Scientist: An arginine juts from a helix of our target, ribosomal RNA small subunit methyltransferase E, and faces a small helical binder.

The target sequence is MRIPRIFTDTPLQAGAEAQLDDNAAQHVGRVLRMQPGQALSLFNGDGHDYRALIASASKKNVTVQVGHSTANSSESALEIVLGQTLSKGDRMDYAVQKATEMGVTRIVPLSTERCDVRLKGDREDKRLNHWRSVAISAAEQCGRARVPDILPVMNITEWLEYSQRCDVRLVLHHRTEQSLNSLAKPNSVALMIGPEGGLSADEIAQAEKSGFLPVTLGPRVLRTETAPVAAMALCQWLWGDFGA

The starting binder is NRILERLRRFLRYLFPDERIIDRFLRLFMERFGDEEFFDDPDDDDNYYEAFWFAMGYLNYFRDNYLR

In silico complex, binder last:
Amino acid sequence: MRIPRIFTDTPLQAGAEAQLDDNAAQHVGRVLRMQPGQALSLFNGDGHDYRALIASASKKNVTVQVGHSTANSSESALEIVLGQTLSKGDRMDYAVQKATEMGVTRIVPLSTERCDVRLKGDREDKRLNHWRSVAISAAEQCGRARVPDILPVMNITEWLEYSQRCDVRLVLHHRTEQSLNSLAKPNSVALMIGPEGGLSADEIAQAEKSGFLPVTLGPRVLRTETAPVAAMALCQWLWGDFGA
Amino acid sequence: NRILERLRRFLRYLFPDERIIDRFLRLFMERFGDEEFFDDPDDDDNYYEAFWFAMGYLNYFRDNYLR
Repeated sequence: MRIPRIFTDTPLQAGAEAQLDDNAAQHVGRVLRMQPGQALSLFNGDGHDYRALIASASKKNVTVQVGHSTANSSESALEIVLGQTLSKGDRMDYAVQKATEMGVTRIVPLSTERCDVRLKGDREDKRLNHWRSVAISAAEQCGRARVPDILPVMNITEWLEYSQRCDVRLVLHHRTEQSLNSLAKPNSVALMIGPEGGLSADEIAQAEKSGFLPVTLGPRVLRTETAPVAAMALCQWLWGDFGA
Repeated sequence: NRILERLRRFLRYLFPDERIIDRFLRLFMERFGDEEFFDDPDDDDNYYEAFWFAMGYLNYFRDNYLR
């Protein structure tokens, strides 16, 4: 049996005892039903994996004795900000899960003109918390040293302003304007992925005016949950940790 | 059960073989069938909790039943 990898939002130090945060404690104690003396691998985003032994465990409270740390070098140096248009149910969950595996830094759910999903108030908070849980699970599984951020839902105007922080900004569209191979290697890239029905012509025009480069990924129509995986694979190959 | 139906839809992204999904859901129900999130399977909060349990259990399932 492999030692479970568990994210905990709490400080970790070799040789110290730690109390796991509520989500990690529920995972260890209630889901996995682990017992004192069993081993875990913990991470909290500081760039290390920590070996730990369960000191006490109940369904809601877990304490561990933190042991040896090991540097985790699985994070890409390329910052990727994914603007993923909201999609229904399991499609969005899949996009979050796979974007995490592909090394995404931050995911921004987008509300666009042709988006069928609308989130407001308490429903938005619940969905953001759910997507954070999806990202945590994915980071645990794929061996990342940190969990990507899930930011609040943005409309197009907010997204175009936020994404100006990135060196390269790409929007998936049926027309490619520039060869990506000709671009200077960026430290950061923003990806804009439209809904199942596509971005409107006005949304594409606004993105282009803001400095987004339209990119086509082959001649076939990619589903909205597939497109981010393909786009990130290209970015990681060109500028990140897939090719170099 | 609506929770199980929703979980199955997502698991189809991960497993092409319905028999693997059937085994996972059977073992999931065996382990967690008494959990309170099954008391109202139409409540989205209960689905999100069930989903968290399912994803947290999934690696254990892969290691012990698919290796």

How do we judge changes to it?

Colleague: Every structure and outcome here is a computed prediction, with nothing measured. Each step is compared with the parent, the best design so far.

Scientist: What does Phe53Val do, in the binder's third helix?

Colleague: Predicted binding is stronger, so this becomes the parent. Phenylalanine lies against target Arg30, that arginine, and Val31; valine touches only Val31. The contacts don't explain the gain.

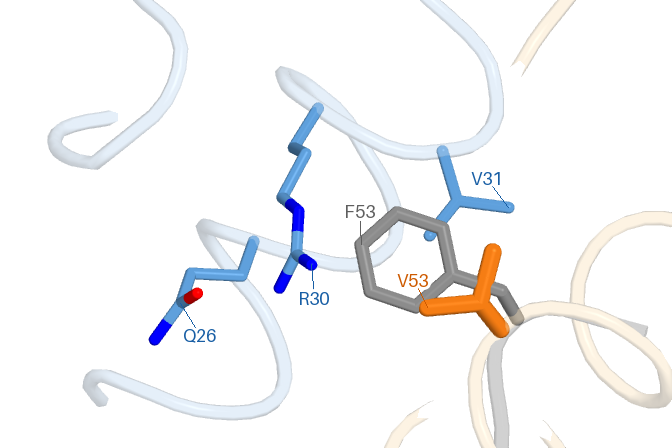
Phe53Val near target Arg30 and Val31, with the old side chain gray, the new one orange and target residues blue. Dashes in these pictures mark polar contacts in a single prediction; only those that persist from model to model count as bonds in the text.

Scientist: And Phe10Tyr in the first helix, with Glu35Lys in a loop?

Colleague: Computed binding goes down sharply. The tyrosine hydrogen-bonds to target Gln97 but loses phenylalanine's contacts with Asp90 and Tyr94. Lysine gives up the salt bridge to target Arg30 and might be repelled by it. Either change could be responsible.

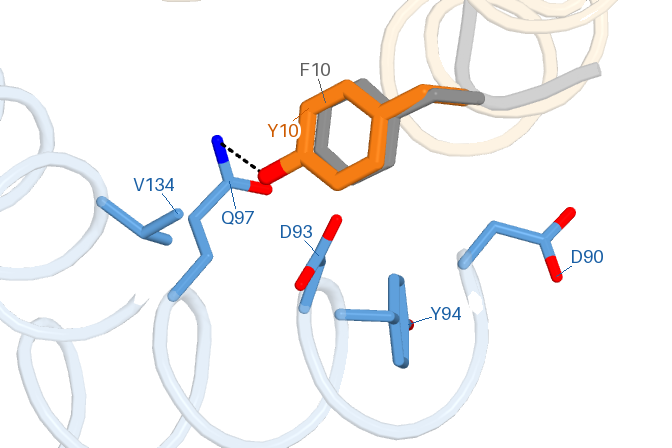
Phe10Tyr with target Asp90, Asp93, Tyr94 and Gln97.

Scientist: How about Glu35Met with Tyr47Trp?

Colleague: That is far inferior by the score. Methionine touches target Arg30 but cannot pair with its charge. Neither residue at binder position 47 makes steady contact, so I suspect the lost salt bridge.

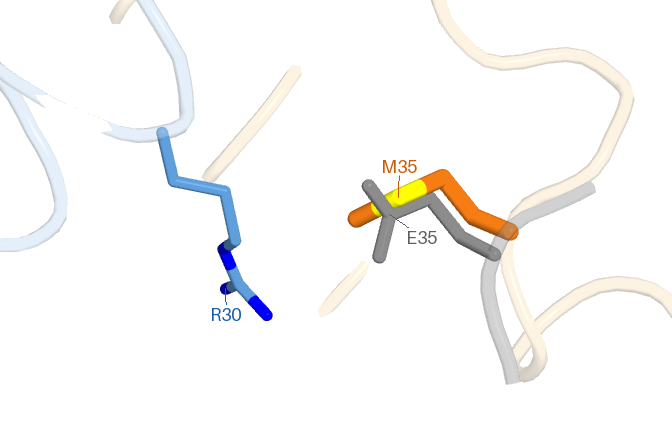
Glu35Met beside target Arg30.

Scientist: Phe32Trp, in the second helix, with Glu35Tyr?

Colleague: Predicted binding is much weaker. Tryptophan keeps the contact with target Val31, while tyrosine rests on Arg30 without a salt bridge. Binder Arg31 also loses part of its hold on the adjoining target loop.

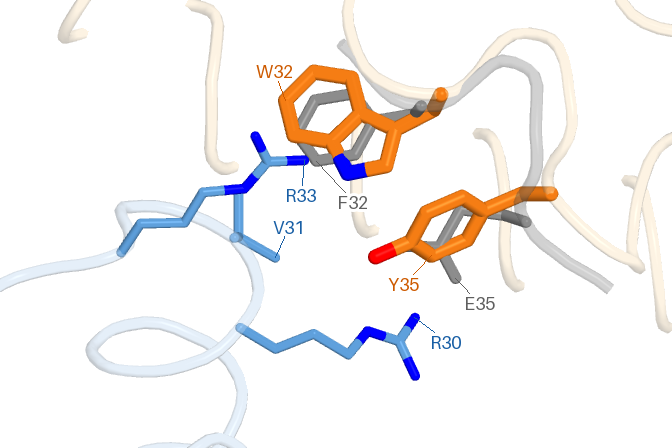
Phe32Trp and Glu35Tyr with target Arg30, Val31 and Arg33.

Scientist: What about Glu49Asn alone, in the third helix?

Colleague: Computed binding goes down. This glutamate also forms a salt bridge with target Arg30, which the shorter, neutral asparagine only grazes. As a lone change, it supports the value of negative charge here.

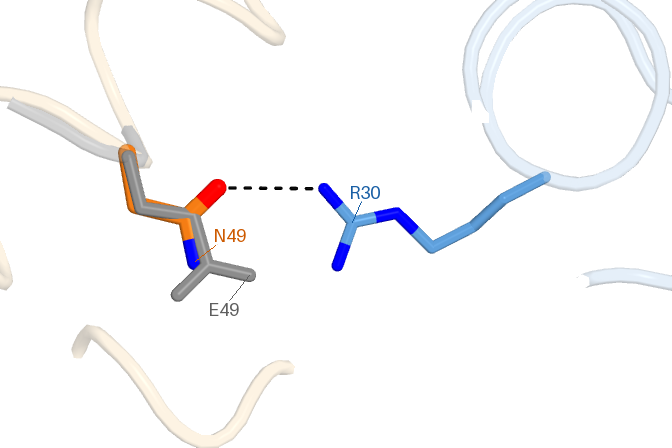
Glu49Asn beside target Arg30.

Scientist: Take Arg9Thr, Arg31Tyr and Glu35Arg together.

Colleague: The design is far inferior by the score, and cannot be placed reliably on the target. The changes remove salt bridges to target Asp90 and Arg30, plus the arginine that bonds to the backbone of target Val31 and Leu32. Their effects can't be separated.

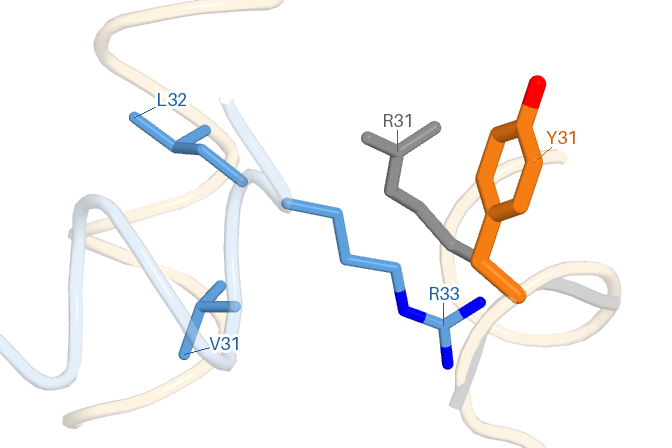
Arg31Tyr with target Val31, Leu32 and Arg33.

Scientist: What happens with Tyr48Trp, Phe51Leu and Asn59Glu, all in the third helix?

Colleague: Predicted binding is weaker. Tryptophan stays against target His130 but loses tyrosine's hydrogen bond to Arg127, and the smaller leucine no longer reaches Val134. Binder position 59 only brushes target Gln141 either way. The original rings may fit this helix face better.

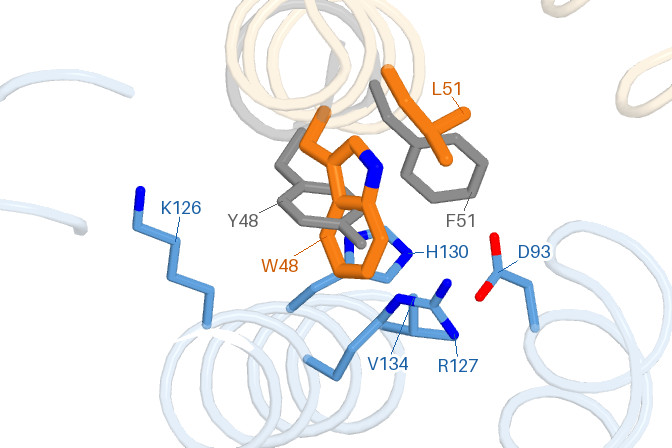
Tyr48Trp and Phe51Leu with target Arg127, His130 and Val134.

Scientist: And Arg31Ala by itself?

Colleague: Computed binding falls a long way. The binder's arginine lies along target Arg33, despite their like charges, and hydrogen-bonds to the nearby backbone. Alanine keeps almost none of that. The first helix also loses contacts with target Asp90 and Tyr94, suggesting that this long side chain helps seat the whole binder.

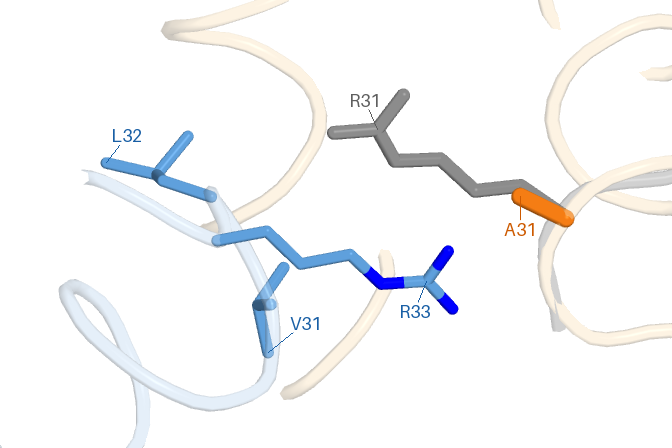
Arg31Ala with target Val31, Leu32 and Arg33.

Scientist: Arg31Trp, Trp52Ser and Asp63Glu?

Colleague: Predicted binding is far weaker. The new tryptophan stays against target Arg33 but loses the backbone bonds to Val31 and Leu32. Serine vacates a broad patch over target Asn23, Gln26, His27 and Val31. The glutamate's new salt bridge to target Arg2 evidently doesn't compensate.

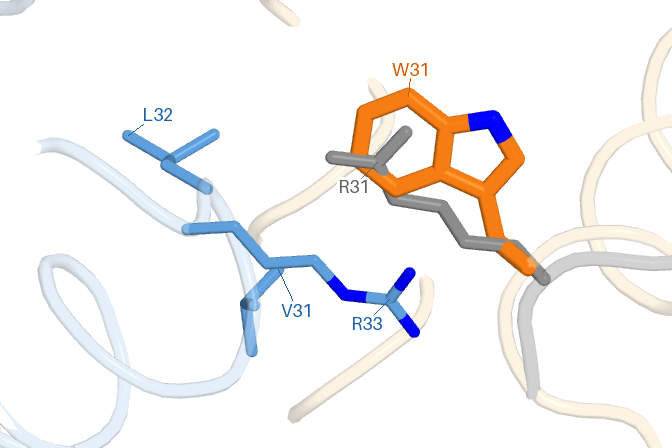
Arg31Trp with target Val31, Leu32 and Arg33.

Scientist: What about Phe10Tyr with Gly56Lys?

Colleague: The pair is superior by the score and becomes the parent. This time tyrosine keeps target Asp90 and Tyr94 while hydrogen-bonding to Gln97 and the Asp93 backbone. In the third helix, glycine offers only a backbone bond to target His27; lysine stretches over His27 and Val31, bonds to Ser137 and pairs with Glu140. Either change may help, and Glu35Lys now looks the likelier cause of the earlier drop.

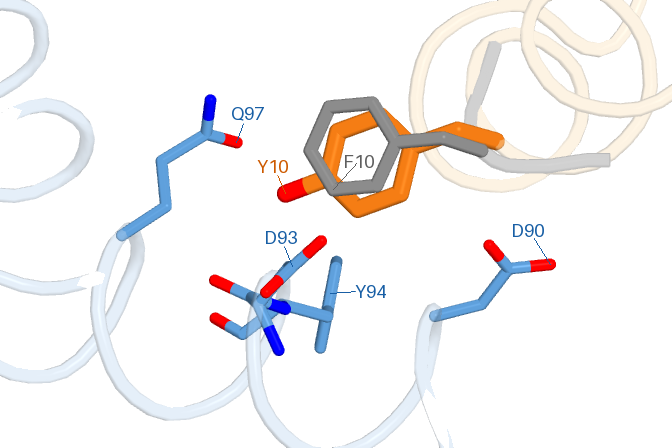
Phe10Tyr with target Asp90, Asp93, Tyr94 and Gln97.

Scientist: Then Leu14Tyr with Lys56Arg?

Colleague: Computed binding goes down. Tyrosine presses on target Gln97, where leucine makes only light contact. Arginine trades the links to target Ser137 and Glu140 for hydrogen bonds to Ser133. Crowding or that trade could be the cost.

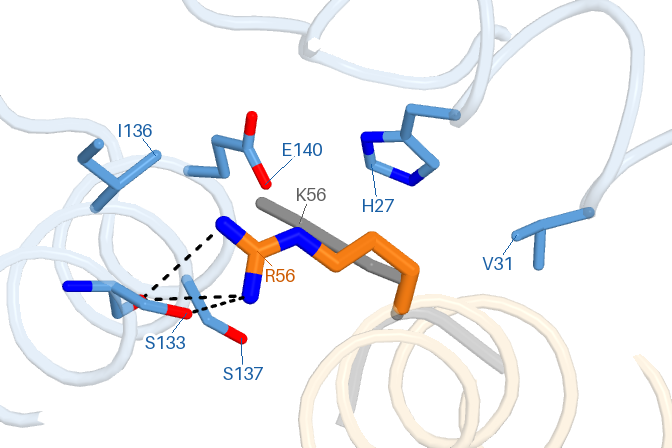
Lys56Arg with target His27, Val31, Ser133, Ser137 and Glu140.

Scientist: How does Arg31Lys fare?

Colleague: It is about level by the score, so the parent stays. Lysine keeps the contact and backbone bond with target Arg33, but not the bonds to Val31 and Leu32. Those seem dispensable if a long, positive side chain remains.

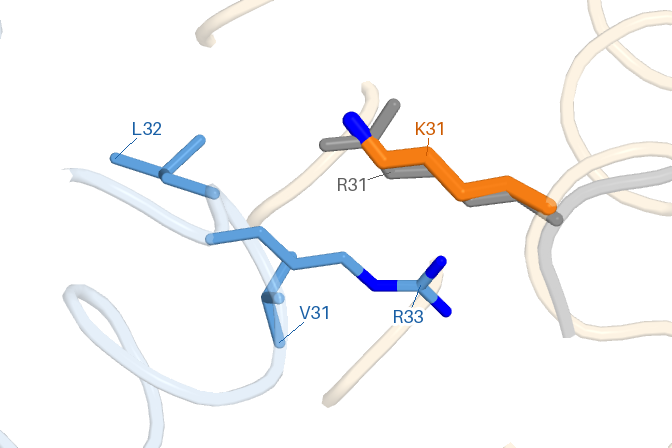
Arg31Lys with target Val31, Leu32 and Arg33.

Scientist: And the reversal, Val53Phe?

Colleague: Predicted binding is essentially unchanged, and valine stays. The ring regains target Arg30 alongside Val31 to no clear benefit. Valine's earlier advantage may depend on the surrounding residues.

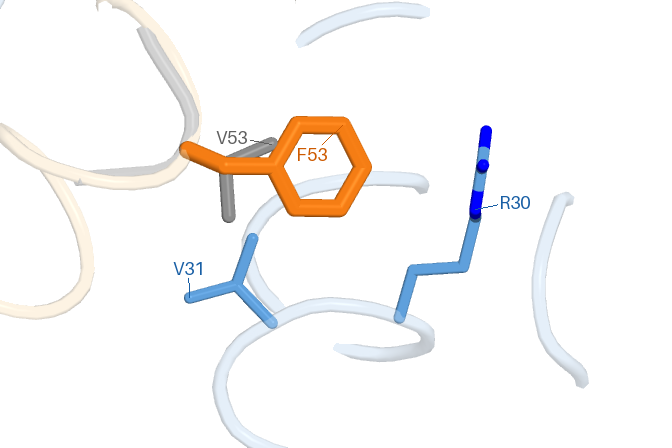
Val53Phe with target Arg30 and Val31.

Scientist: What of Tyr13Arg, Asp44Glu and Lys56Arg?

Colleague: Computed binding goes up, and all three pass into the parent. In the first helix, arginine replaces tyrosine's hydrogen bond to target Glu225 with salt bridges to both Glu225 and Asp90, although target Arg91 and Arg223 are close. Binder Arg56 lies against target His27, Ser133 and Ser137, while position 44 makes no steady contact before or after. The new bridges are a plausible cause, but no change is isolated.

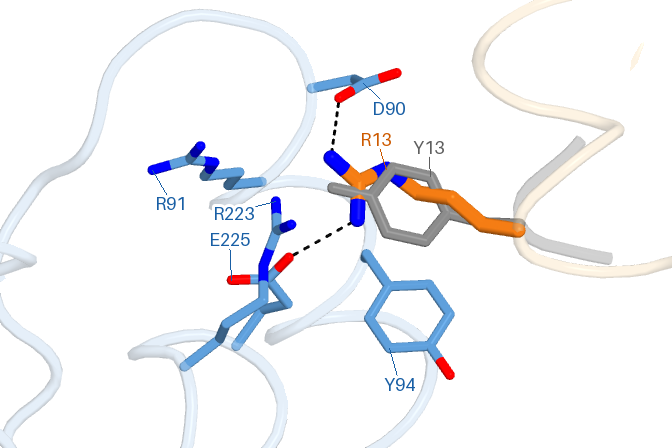
Tyr13Arg with target Asp90, Arg91, Tyr94, Arg223 and Glu225.

Scientist: Trp52Tyr, on its own?

Colleague: Computed binding holds about steady, so tryptophan stays. Tyrosine covers less of the target but hydrogen-bonds to the backbone of its Asn23 and His27, which may offset the smaller ring.

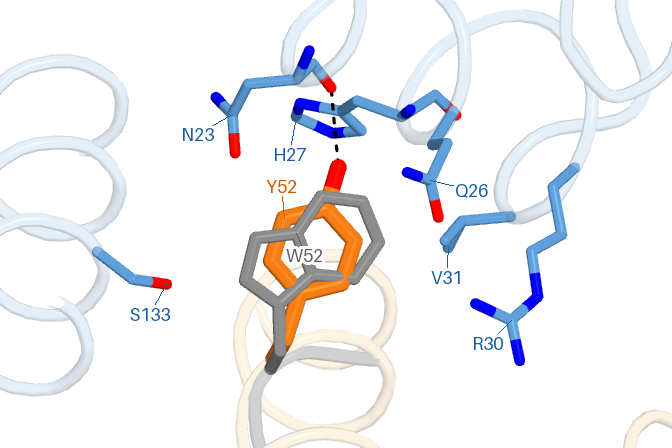
Trp52Tyr with target Asn23, Gln26, His27 and Val31.

Scientist: Asn59His with Asp63Phe?

Colleague: They are inferior by the score. Histidine keeps target Gln141 but drops the hydrogen bonds that asparagine now makes to Ser137. Phenylalanine touches target Arg2, as aspartate does, but without a complementary charge. Binder Asn64 also loses its bond to that arginine's backbone.

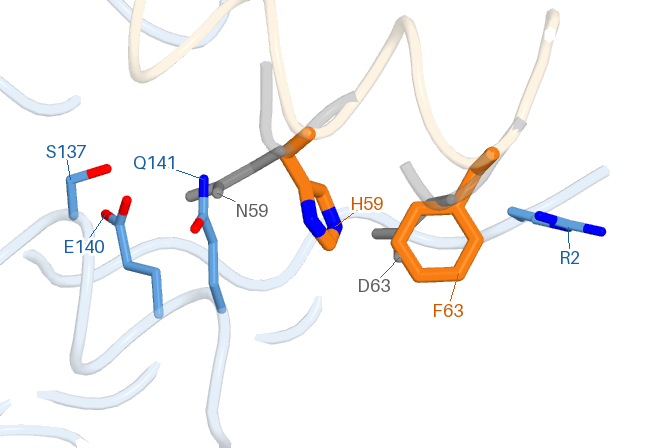
Asn59His and Asp63Phe with target Arg2, Ser137 and Gln141.

Scientist: And Tyr48Ala, Arg62Lys and Asp63Lys?

Colleague: Predicted binding is weaker. Alanine loses target Arg127 and hardly reaches His130. Binder position 62 only skims target Gln141 with either residue, and Lys63 leaves target Arg2 for the Ile3 backbone. The missing ring is a likely contributor.

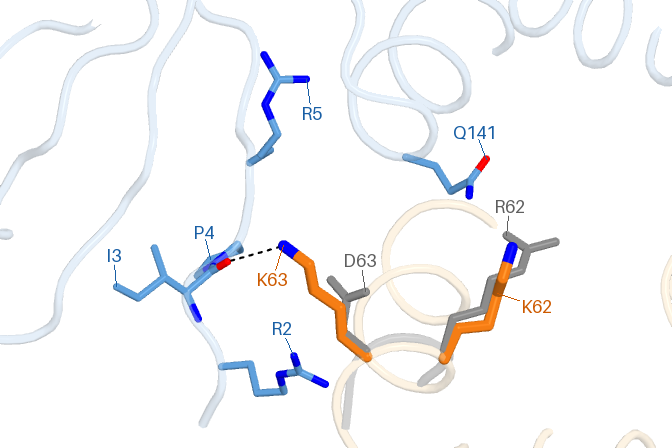
Asp63Lys and Arg62Lys with target Arg2, Ile3 and Gln141.

Scientist: Which design is best overall?

Colleague: The one carrying Phe10Tyr, Tyr13Arg, Asp44Glu, Phe53Val and Gly56Arg. It is far superior to the start by the score, and its interface is predicted with confidence.

Its sequence is NRILERLRRYLRRLFPDERIIDRFLRLFMERFGDEEFFDDPDDEDNYYEAFWVAMRYLNYFRDNYLR

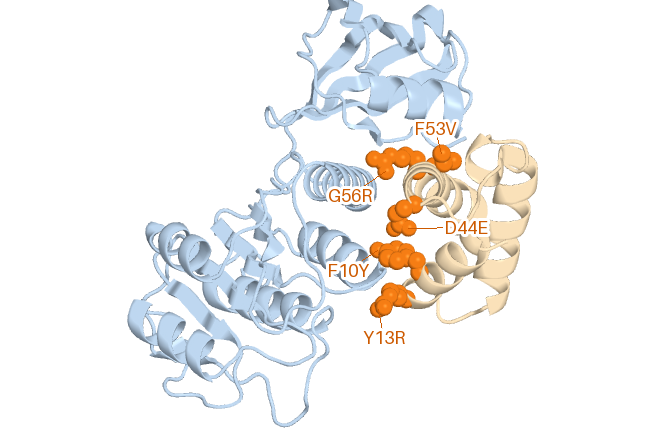
The final complex, with the target pale blue, the binder pale orange and side chains that differ from the start as orange spheres.

Scientist: So what does this target want from a binder?

Colleague: The predictions favor acids at binder positions 35 and 49, facing target Arg30, and arginine or lysine at 31, alongside target Arg33. The best design also sets Arg9 and Arg13 against target Asp90, with Arg13 reaching Glu225, and Tyr10 against target Tyr94 and Gln97.

Along the binder's third helix, they favor Tyr48 and Phe51 over target His130, tryptophan or tyrosine at 52, and valine or phenylalanine at 53. A long, positive side chain at 56 and Asn59 suit the area around target Ser137. Many of these preferences rest on grouped changes, so they are tentative.

Avoid removing the acids that face target Arg30, cutting binder position 31 down to alanine, or replacing the rings at 48 and 52 with small side chains.